Sequence variants of a minibinder against a Gemmiger HTH domain-containing protein

The target was an HTH domain-containing protein from Gemmiger: MFLTAINNGEKISLYERRRRLITVLYERQNDTIGNLAFEFSVSSHTIRNDIRVLELEYPIYTKMGAGGGVFILDSSRLQQRWLTVRQRELLMDVCGILDDEQTLMMKSIIGGLSP

The starting minibinder was: SLVPSILIYLIEVIMAETDEELEKWRVKLQKRWREVKARGGLSKEERDVLASFYLEALLIAKAYQEGDTLENTKRKHNELKKRIEAQ

In silico complex, binder last:
């Protein structure tokens, strides 16, 4: 597998690539599979598989032919995998009554779920 | 015990997809939280139970961010809620 590092040369996992892929589509509204494959340094087959999985959770679709590619149906309806600020604050408040040892991993996980 | 309802509401806060859903569960969670504070907190046993199930709920969310499917994530959270309710 090629090193696909668009994040300081670090090799990225399947999960991280798919997360970045949906973020990129949200920002651009559409792109070609070829451009995405080039940008992420993976095959077009890999991008198609990623899109197939993401279609289960996001309003994205593909079109064939000239002017084709990957599209978001309505970016205002894009579901975020990240906790919102409100969710984070509520979750952290509950951690406040637990012992520090009980909450160390929880606070780390909550932090990692936030942008 | 207040612990099961707190846990259920925490899971629903994690799963919330809209501001309306989040507000619904926030109100319920905060009411239970005020009741915990009014009685002087949770016992050690209650804190242990809360911490254990809460960590499980967060690990399911972490797995979702790491590439698990939404369907599997919802299934795991629903199964966790059933275990909490069976307490």

All structures were computed, so every effect on binding described here is a prediction and not a measurement.

The first step put leucine in place of both Trp33 and Ala51, and the binder was predicted to bind far better. Leu33 kept tryptophan's contacts with target Val94 and Ile97 and added Asp93, while Leu51 stayed against target Gln102 and exchanged Leu98 for Met105 and Met106. Aliphatic side chains plausibly suited this largely nonpolar surface, but neither mutation could be credited alone. The variant became the parent sequence.

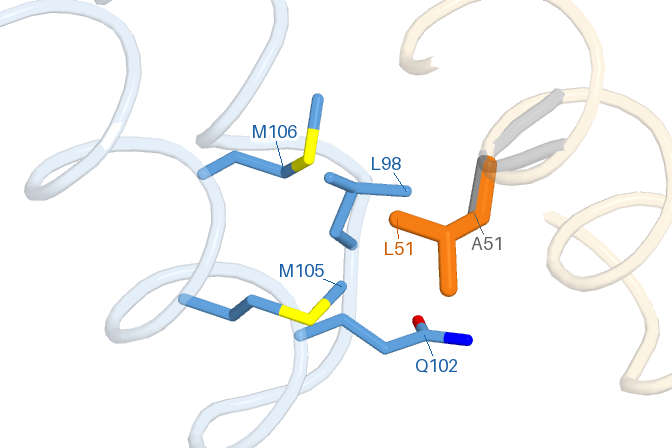
Leucine (orange) in place of Ala51 (gray), with target Leu98, Gln102, Met105 and Met106 (blue). Dashes in these pictures mark polar contacts in a single prediction; the text counts only contacts that most of the models share.

Alanine in place of Leu10 was predicted to be advantageous and was retained. Leucine had rested against target Leu91, whereas alanine only grazed Leu91 and Val94. The smaller residue may have eased crowding, since binder Val13 now reached target Leu91.

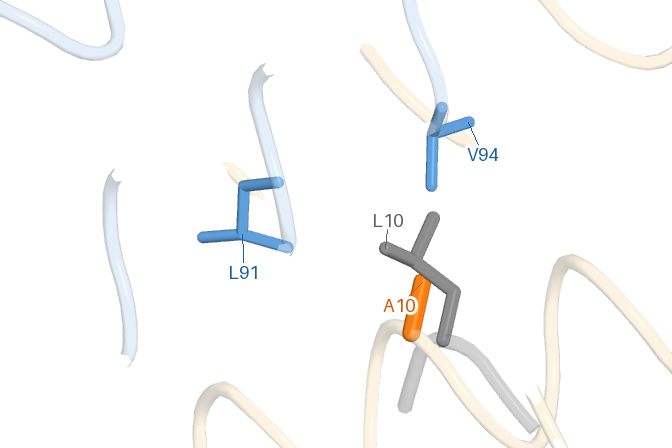
Alanine in place of Leu10, with target Leu91 and Val94.

Leucine in place of Glu17, with alanine in place of Gln65, was predicted to be severely damaging, and the parent sequence stood. No reliable complex was obtained. Gln65 had touched target Arg81 and Leu113 and hydrogen-bonded to the Gly112 backbone, while loop residue Glu17 had no lasting target contact. The step did not separate their effects.

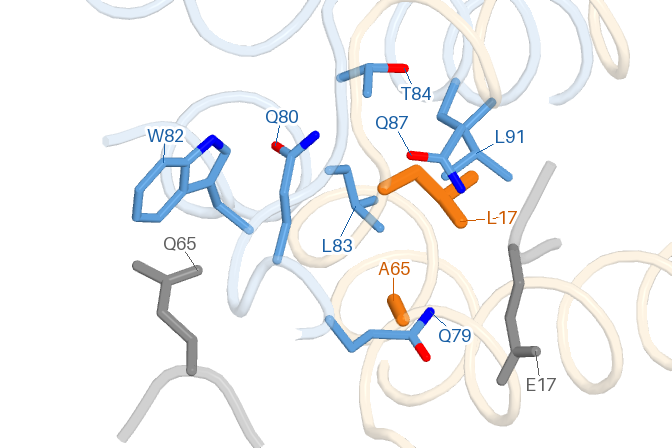
Leucine and alanine in place of Glu17 and Gln65, overlaid on the parent pose with target Trp82, Gln87 and Leu91.

With methionine in place of Leu50 and glutamine in place of Tyr54, the binder was predicted to bind worse, and both were dropped. Met50 only brushed target Ile97 and Leu98, where leucine had packed. Gln54 still met target Met106 but lost tyrosine's contacts with Leu91 and Val94 and its hydrogen bond to the Leu91 backbone. Poorer nonpolar packing by the binder's third helix was a likely cause.

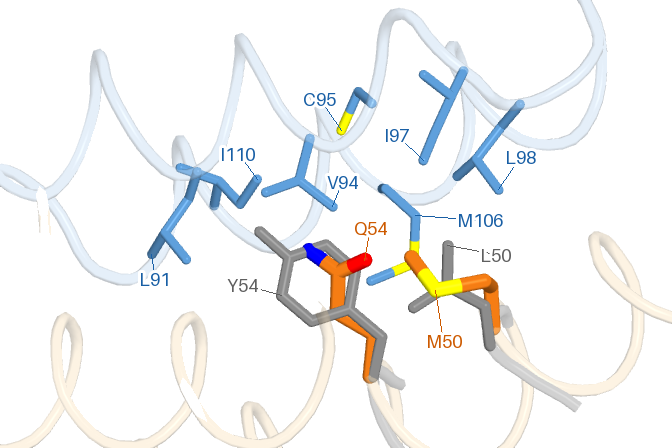
Methionine and glutamine in place of Leu50 and Tyr54, with target Leu91, Val94, Ile97, Leu98 and Met106.

Lysine in place of Tyr54 and phenylalanine in place of Leu55 were predicted to be very harmful together and were discarded. Both original residues had contacted target Met106, and the variant could not be placed with confidence. Burying a charge where the tyrosine ring had sat may have been costly.

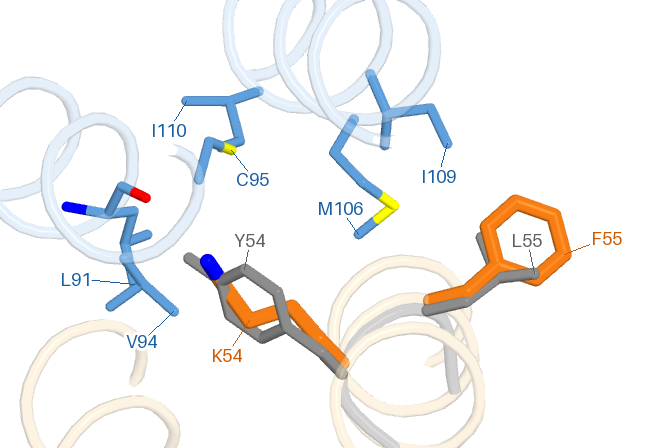
Lysine and phenylalanine in place of Tyr54 and Leu55, overlaid on the parent pose with target Leu91, Val94 and Met106.

A variant with glutamine in place of Leu22 and aspartate in place of Leu70 was predicted to bind far worse and was set aside. Leu22 had lain against target Arg86, Gln87 and Leu90, and Leu70 against target Gln79. Polar replacements might have disturbed the interface or the binder's fold, but no dependable pose emerged to show how.

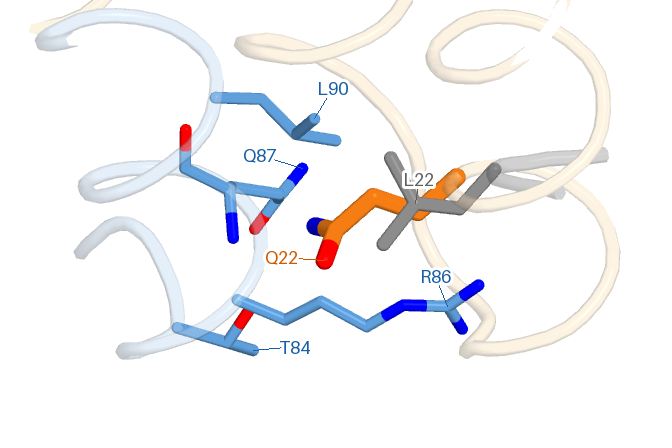
Glutamine in place of Leu22, overlaid on the parent pose with target Arg86, Gln87 and Leu90.

Valine in place of Gln65 was predicted to be tolerated, leaving the parent sequence unchanged. Valine kept target Leu113, exchanged Arg81 for Trp82 and gave up the hydrogen bond to Gly112, which therefore appeared dispensable.

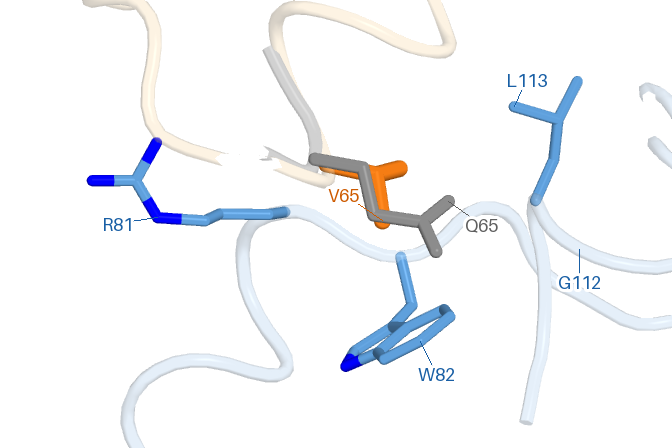
Valine in place of Gln65, with target Arg81, Trp82, Gly112 and Leu113.

Isoleucine in place of Val36, in the second helix, was predicted to be harmless but was not adopted. Both residues touched target Ile97, and the extra carbon found no new partner.

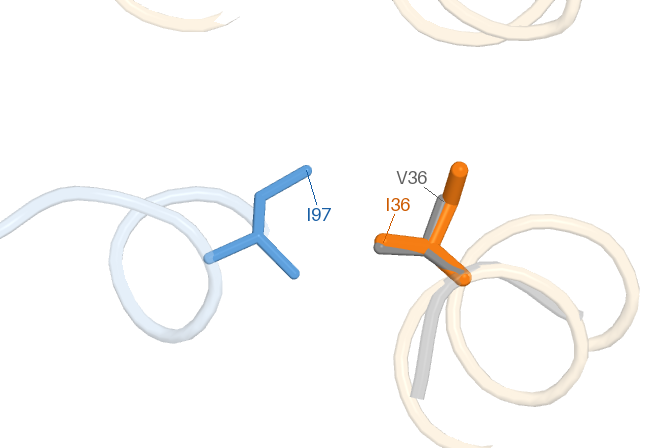
Isoleucine in place of Val36, with target Ile97.

The next step put isoleucine in place of Val13 and alanine in place of Leu51, and the variant was predicted to bind better. It became the parent sequence. Ile13 kept valine's contacts with target Gln87, Leu90 and Leu91, perhaps filling that site more fully. The restored Ala51 touched only target Gln102, which gained a hydrogen bond from binder Asp48, while binder Leu55 took over target Met105. Either mutation could have supplied the gain.

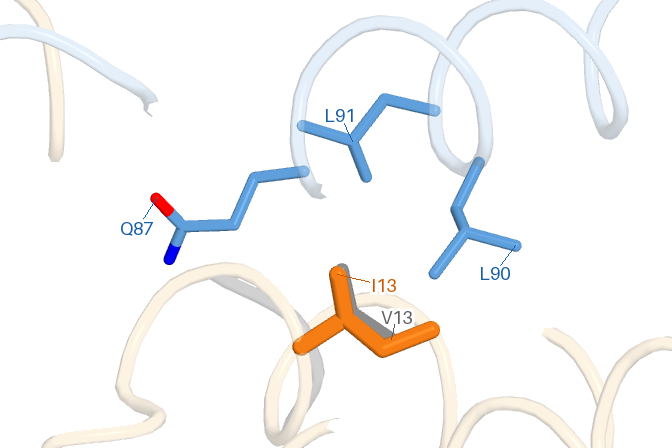
Isoleucine in place of Val13, with target Gln87, Leu90 and Leu91.

Valine in place of Leu22 and asparagine in place of Glu23 made little predicted difference and were not kept. Val22 retained target Gln87 but lost Arg86 and Leu90, and Asn23 lacked glutamate's salt bridge to target Arg86. These contacts seemed to contribute little.

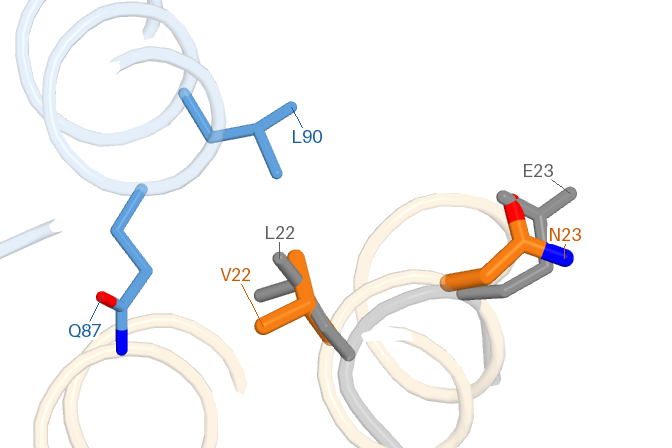
Valine and asparagine in place of Leu22 and Glu23, with target Gln87 and Leu90.

With valine in place of Leu42 and threonine in place of Arg47, predicted binding was about the same, and the parent sequence remained. The shorter loop residue Val42 scarcely reached target Ile97, while Thr47 preserved the contact with target Leu98. A new salt bridge from binder Lys44 to target Asp99 may have compensated.

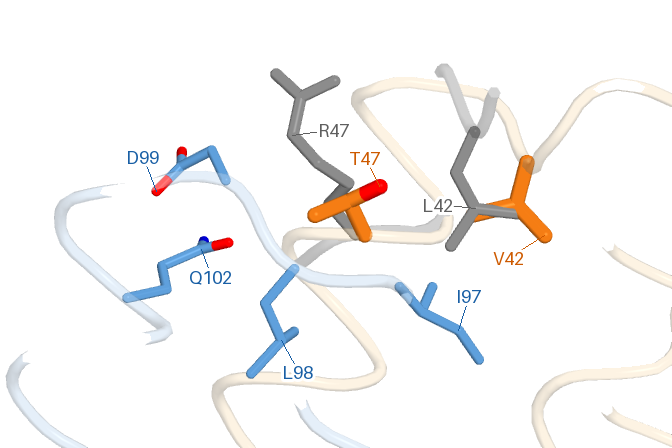
Valine and threonine in place of Leu42 and Arg47, with target Ile97, Leu98 and Asp99.

Tyrosine in place of Leu29, with serine in place of Asp48, was predicted to be tolerated but was not carried forward. Leucine had leaned on target Val94, whereas tyrosine lay against Leu90 and hydrogen-bonded to the target backbone at Leu90, Leu91 and Val94. Serine lost aspartate's hydrogen bond to target Gln102, so gains and losses may have cancelled.

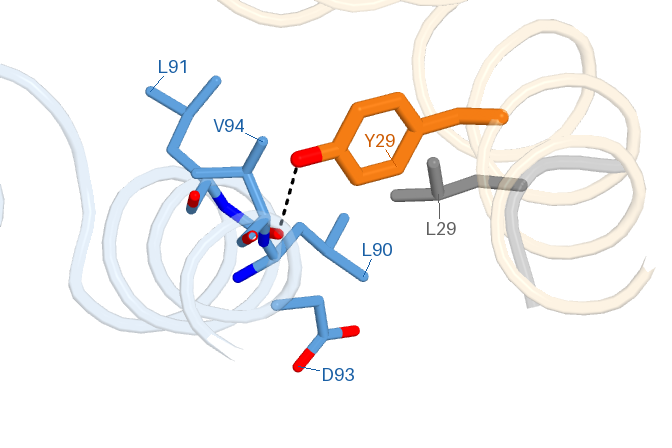
Tyrosine in place of Leu29, with target Leu90, Leu91 and Val94.

Glutamate in place of Asp19 and alanine in place of Gln65 were predicted to be harmless, and neither was retained. The longer Glu19 formed a salt bridge with target Arg86, which aspartate had hardly reached. Ala65 kept target Trp82 but lost Leu113. This pointed to Leu17 as the earlier liability, although the sequence background differed.

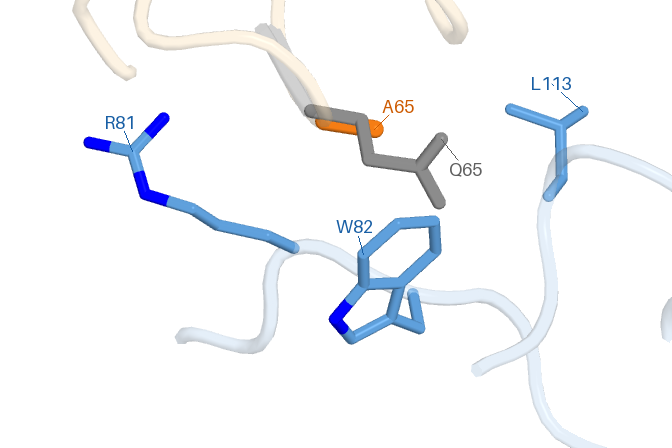
Alanine in place of Gln65, with target Arg81, Trp82 and Leu113.

Histidine in place of Leu33 was predicted to be damaging and was rejected. Leucine had spanned target Asp93, Val94 and Ile97, but histidine reached only Ile97. A flat, polar ring probably matched this mostly aliphatic patch less well.

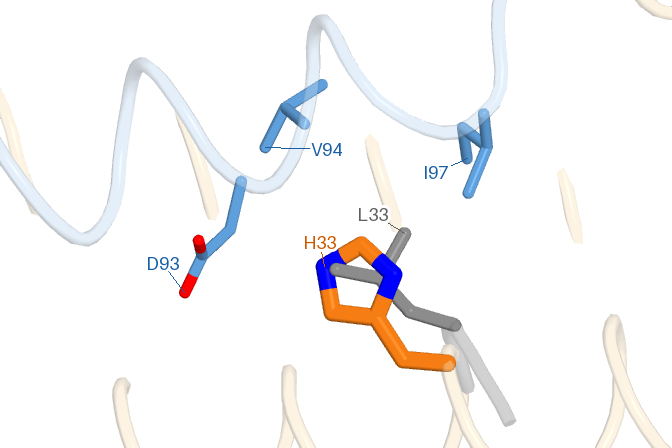
Histidine in place of Leu33, with target Asp93, Val94 and Ile97.

Aspartate in place of Glu17 was predicted to be neutral and was not adopted. Neither residue held a persistent target contact, so any preference for an acidic residue in this loop was unexplained by the interface.

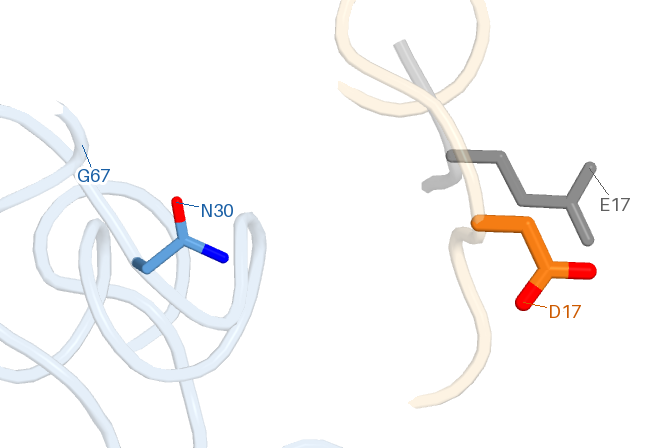
Aspartate in place of Glu17, with target Asn30 and Gly67.

With methionine in place of Ile14 and arginine in place of Ala51, the binder was predicted to bind worse, and the parent sequence stood. Met14 still touched target Leu91 but lost the backbone hydrogen bond to target Gln87. Arg51 reached target Met106 and hydrogen-bonded to Gln102, which lost its bond to binder Asp48. Contacts from the second helix to target Leu90 and Val94 also lapsed, suggesting a less favorable seating.

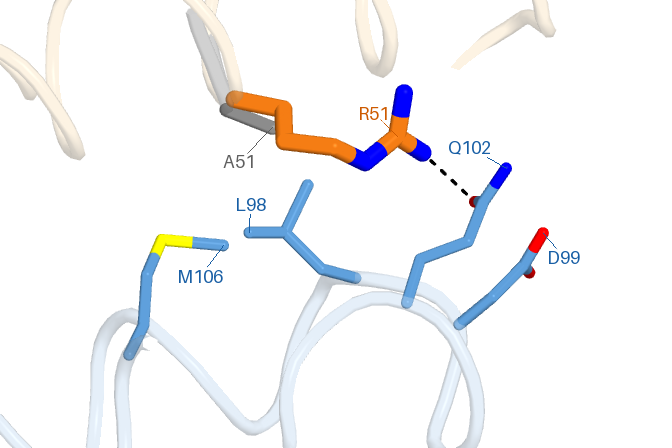
Arginine in place of Ala51, with target Leu98, Asp99, Gln102 and Met106.

Aspartate in place of Arg26 and tyrosine in place of Leu55 were predicted to be tolerated and were not kept. Asp26 turned a like-charge approach to target Arg86 into a salt bridge, and Tyr55 added target Ile109 to Met105 and Met106. The contacts did not explain the lack of benefit, unless binder Leu33 losing target Val94 offset them.

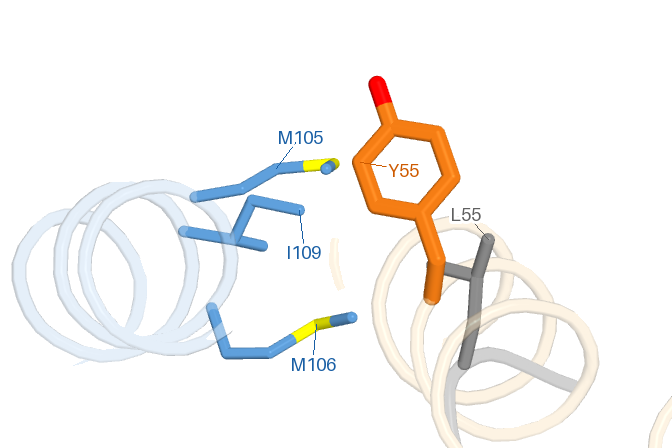
Tyrosine in place of Leu55, with target Met105, Met106 and Ile109.

Phenylalanine in place of Leu42, with glutamate in place of Arg47, was predicted to be harmful and was discarded. The two positions still touched target Ile97 and Leu98, respectively, but contacts with target Gln87, Leu90 and Val94 were lost elsewhere. The bulkier ring, or a negative charge near target Asp99, may have shifted the binder.

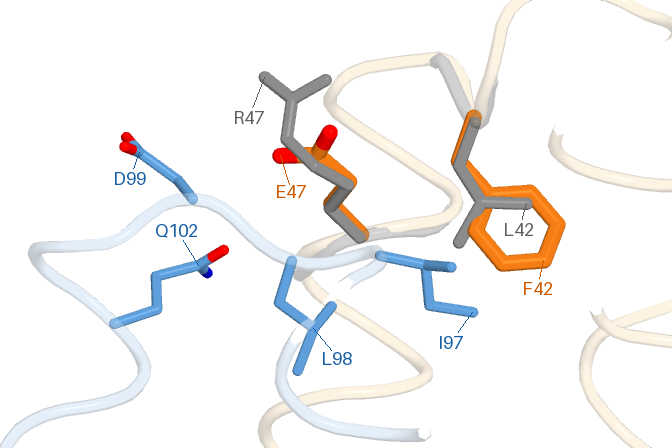
Phenylalanine and glutamate in place of Leu42 and Arg47, with target Ile97, Leu98 and Asp99.

The best design overall differed from the start by Ala10, Ile13 and Leu33. It had a confidently modeled interface and was predicted to bind far better than the starting minibinder. Its sequence was: SLVPSILIYAIEIIMAETDEELEKWRVKLQKRLREVKARGGLSKEERDVLASFYLEALLIAKAYQEGDTLENTKRKHNELKKRIEAQ

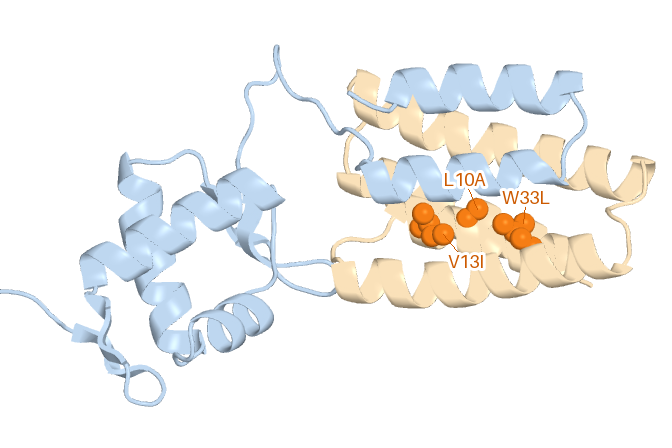
The final complex, with the target pale blue, the binder pale orange and side chains that differ from the start as orange spheres.

The predictions favored a binder that covered the target's nonpolar helical surface at Leu90, Leu91, Val94, Ile97, Leu98 and Met106 with closely fitting side chains. Single mutations supported a small residue at binder position 10 and aliphatic leucine at 33. Paired mutations suggested isoleucine at 13 with alanine at 51, isoleucine at 14, a nonpolar residue at 22, leucine at 50, and tyrosine at 54, which combined ring packing with a hydrogen bond to the target backbone. Position 65 was permissive, and added salt bridges to target Arg86 brought no evident gain. The predictions disfavored histidine at 33 and, with less certain attribution, glutamine or lysine at 54, arginine at 51, leucine at 17, polar residues at 22 and 70 together, and phenylalanine at 42 with glutamate at 47.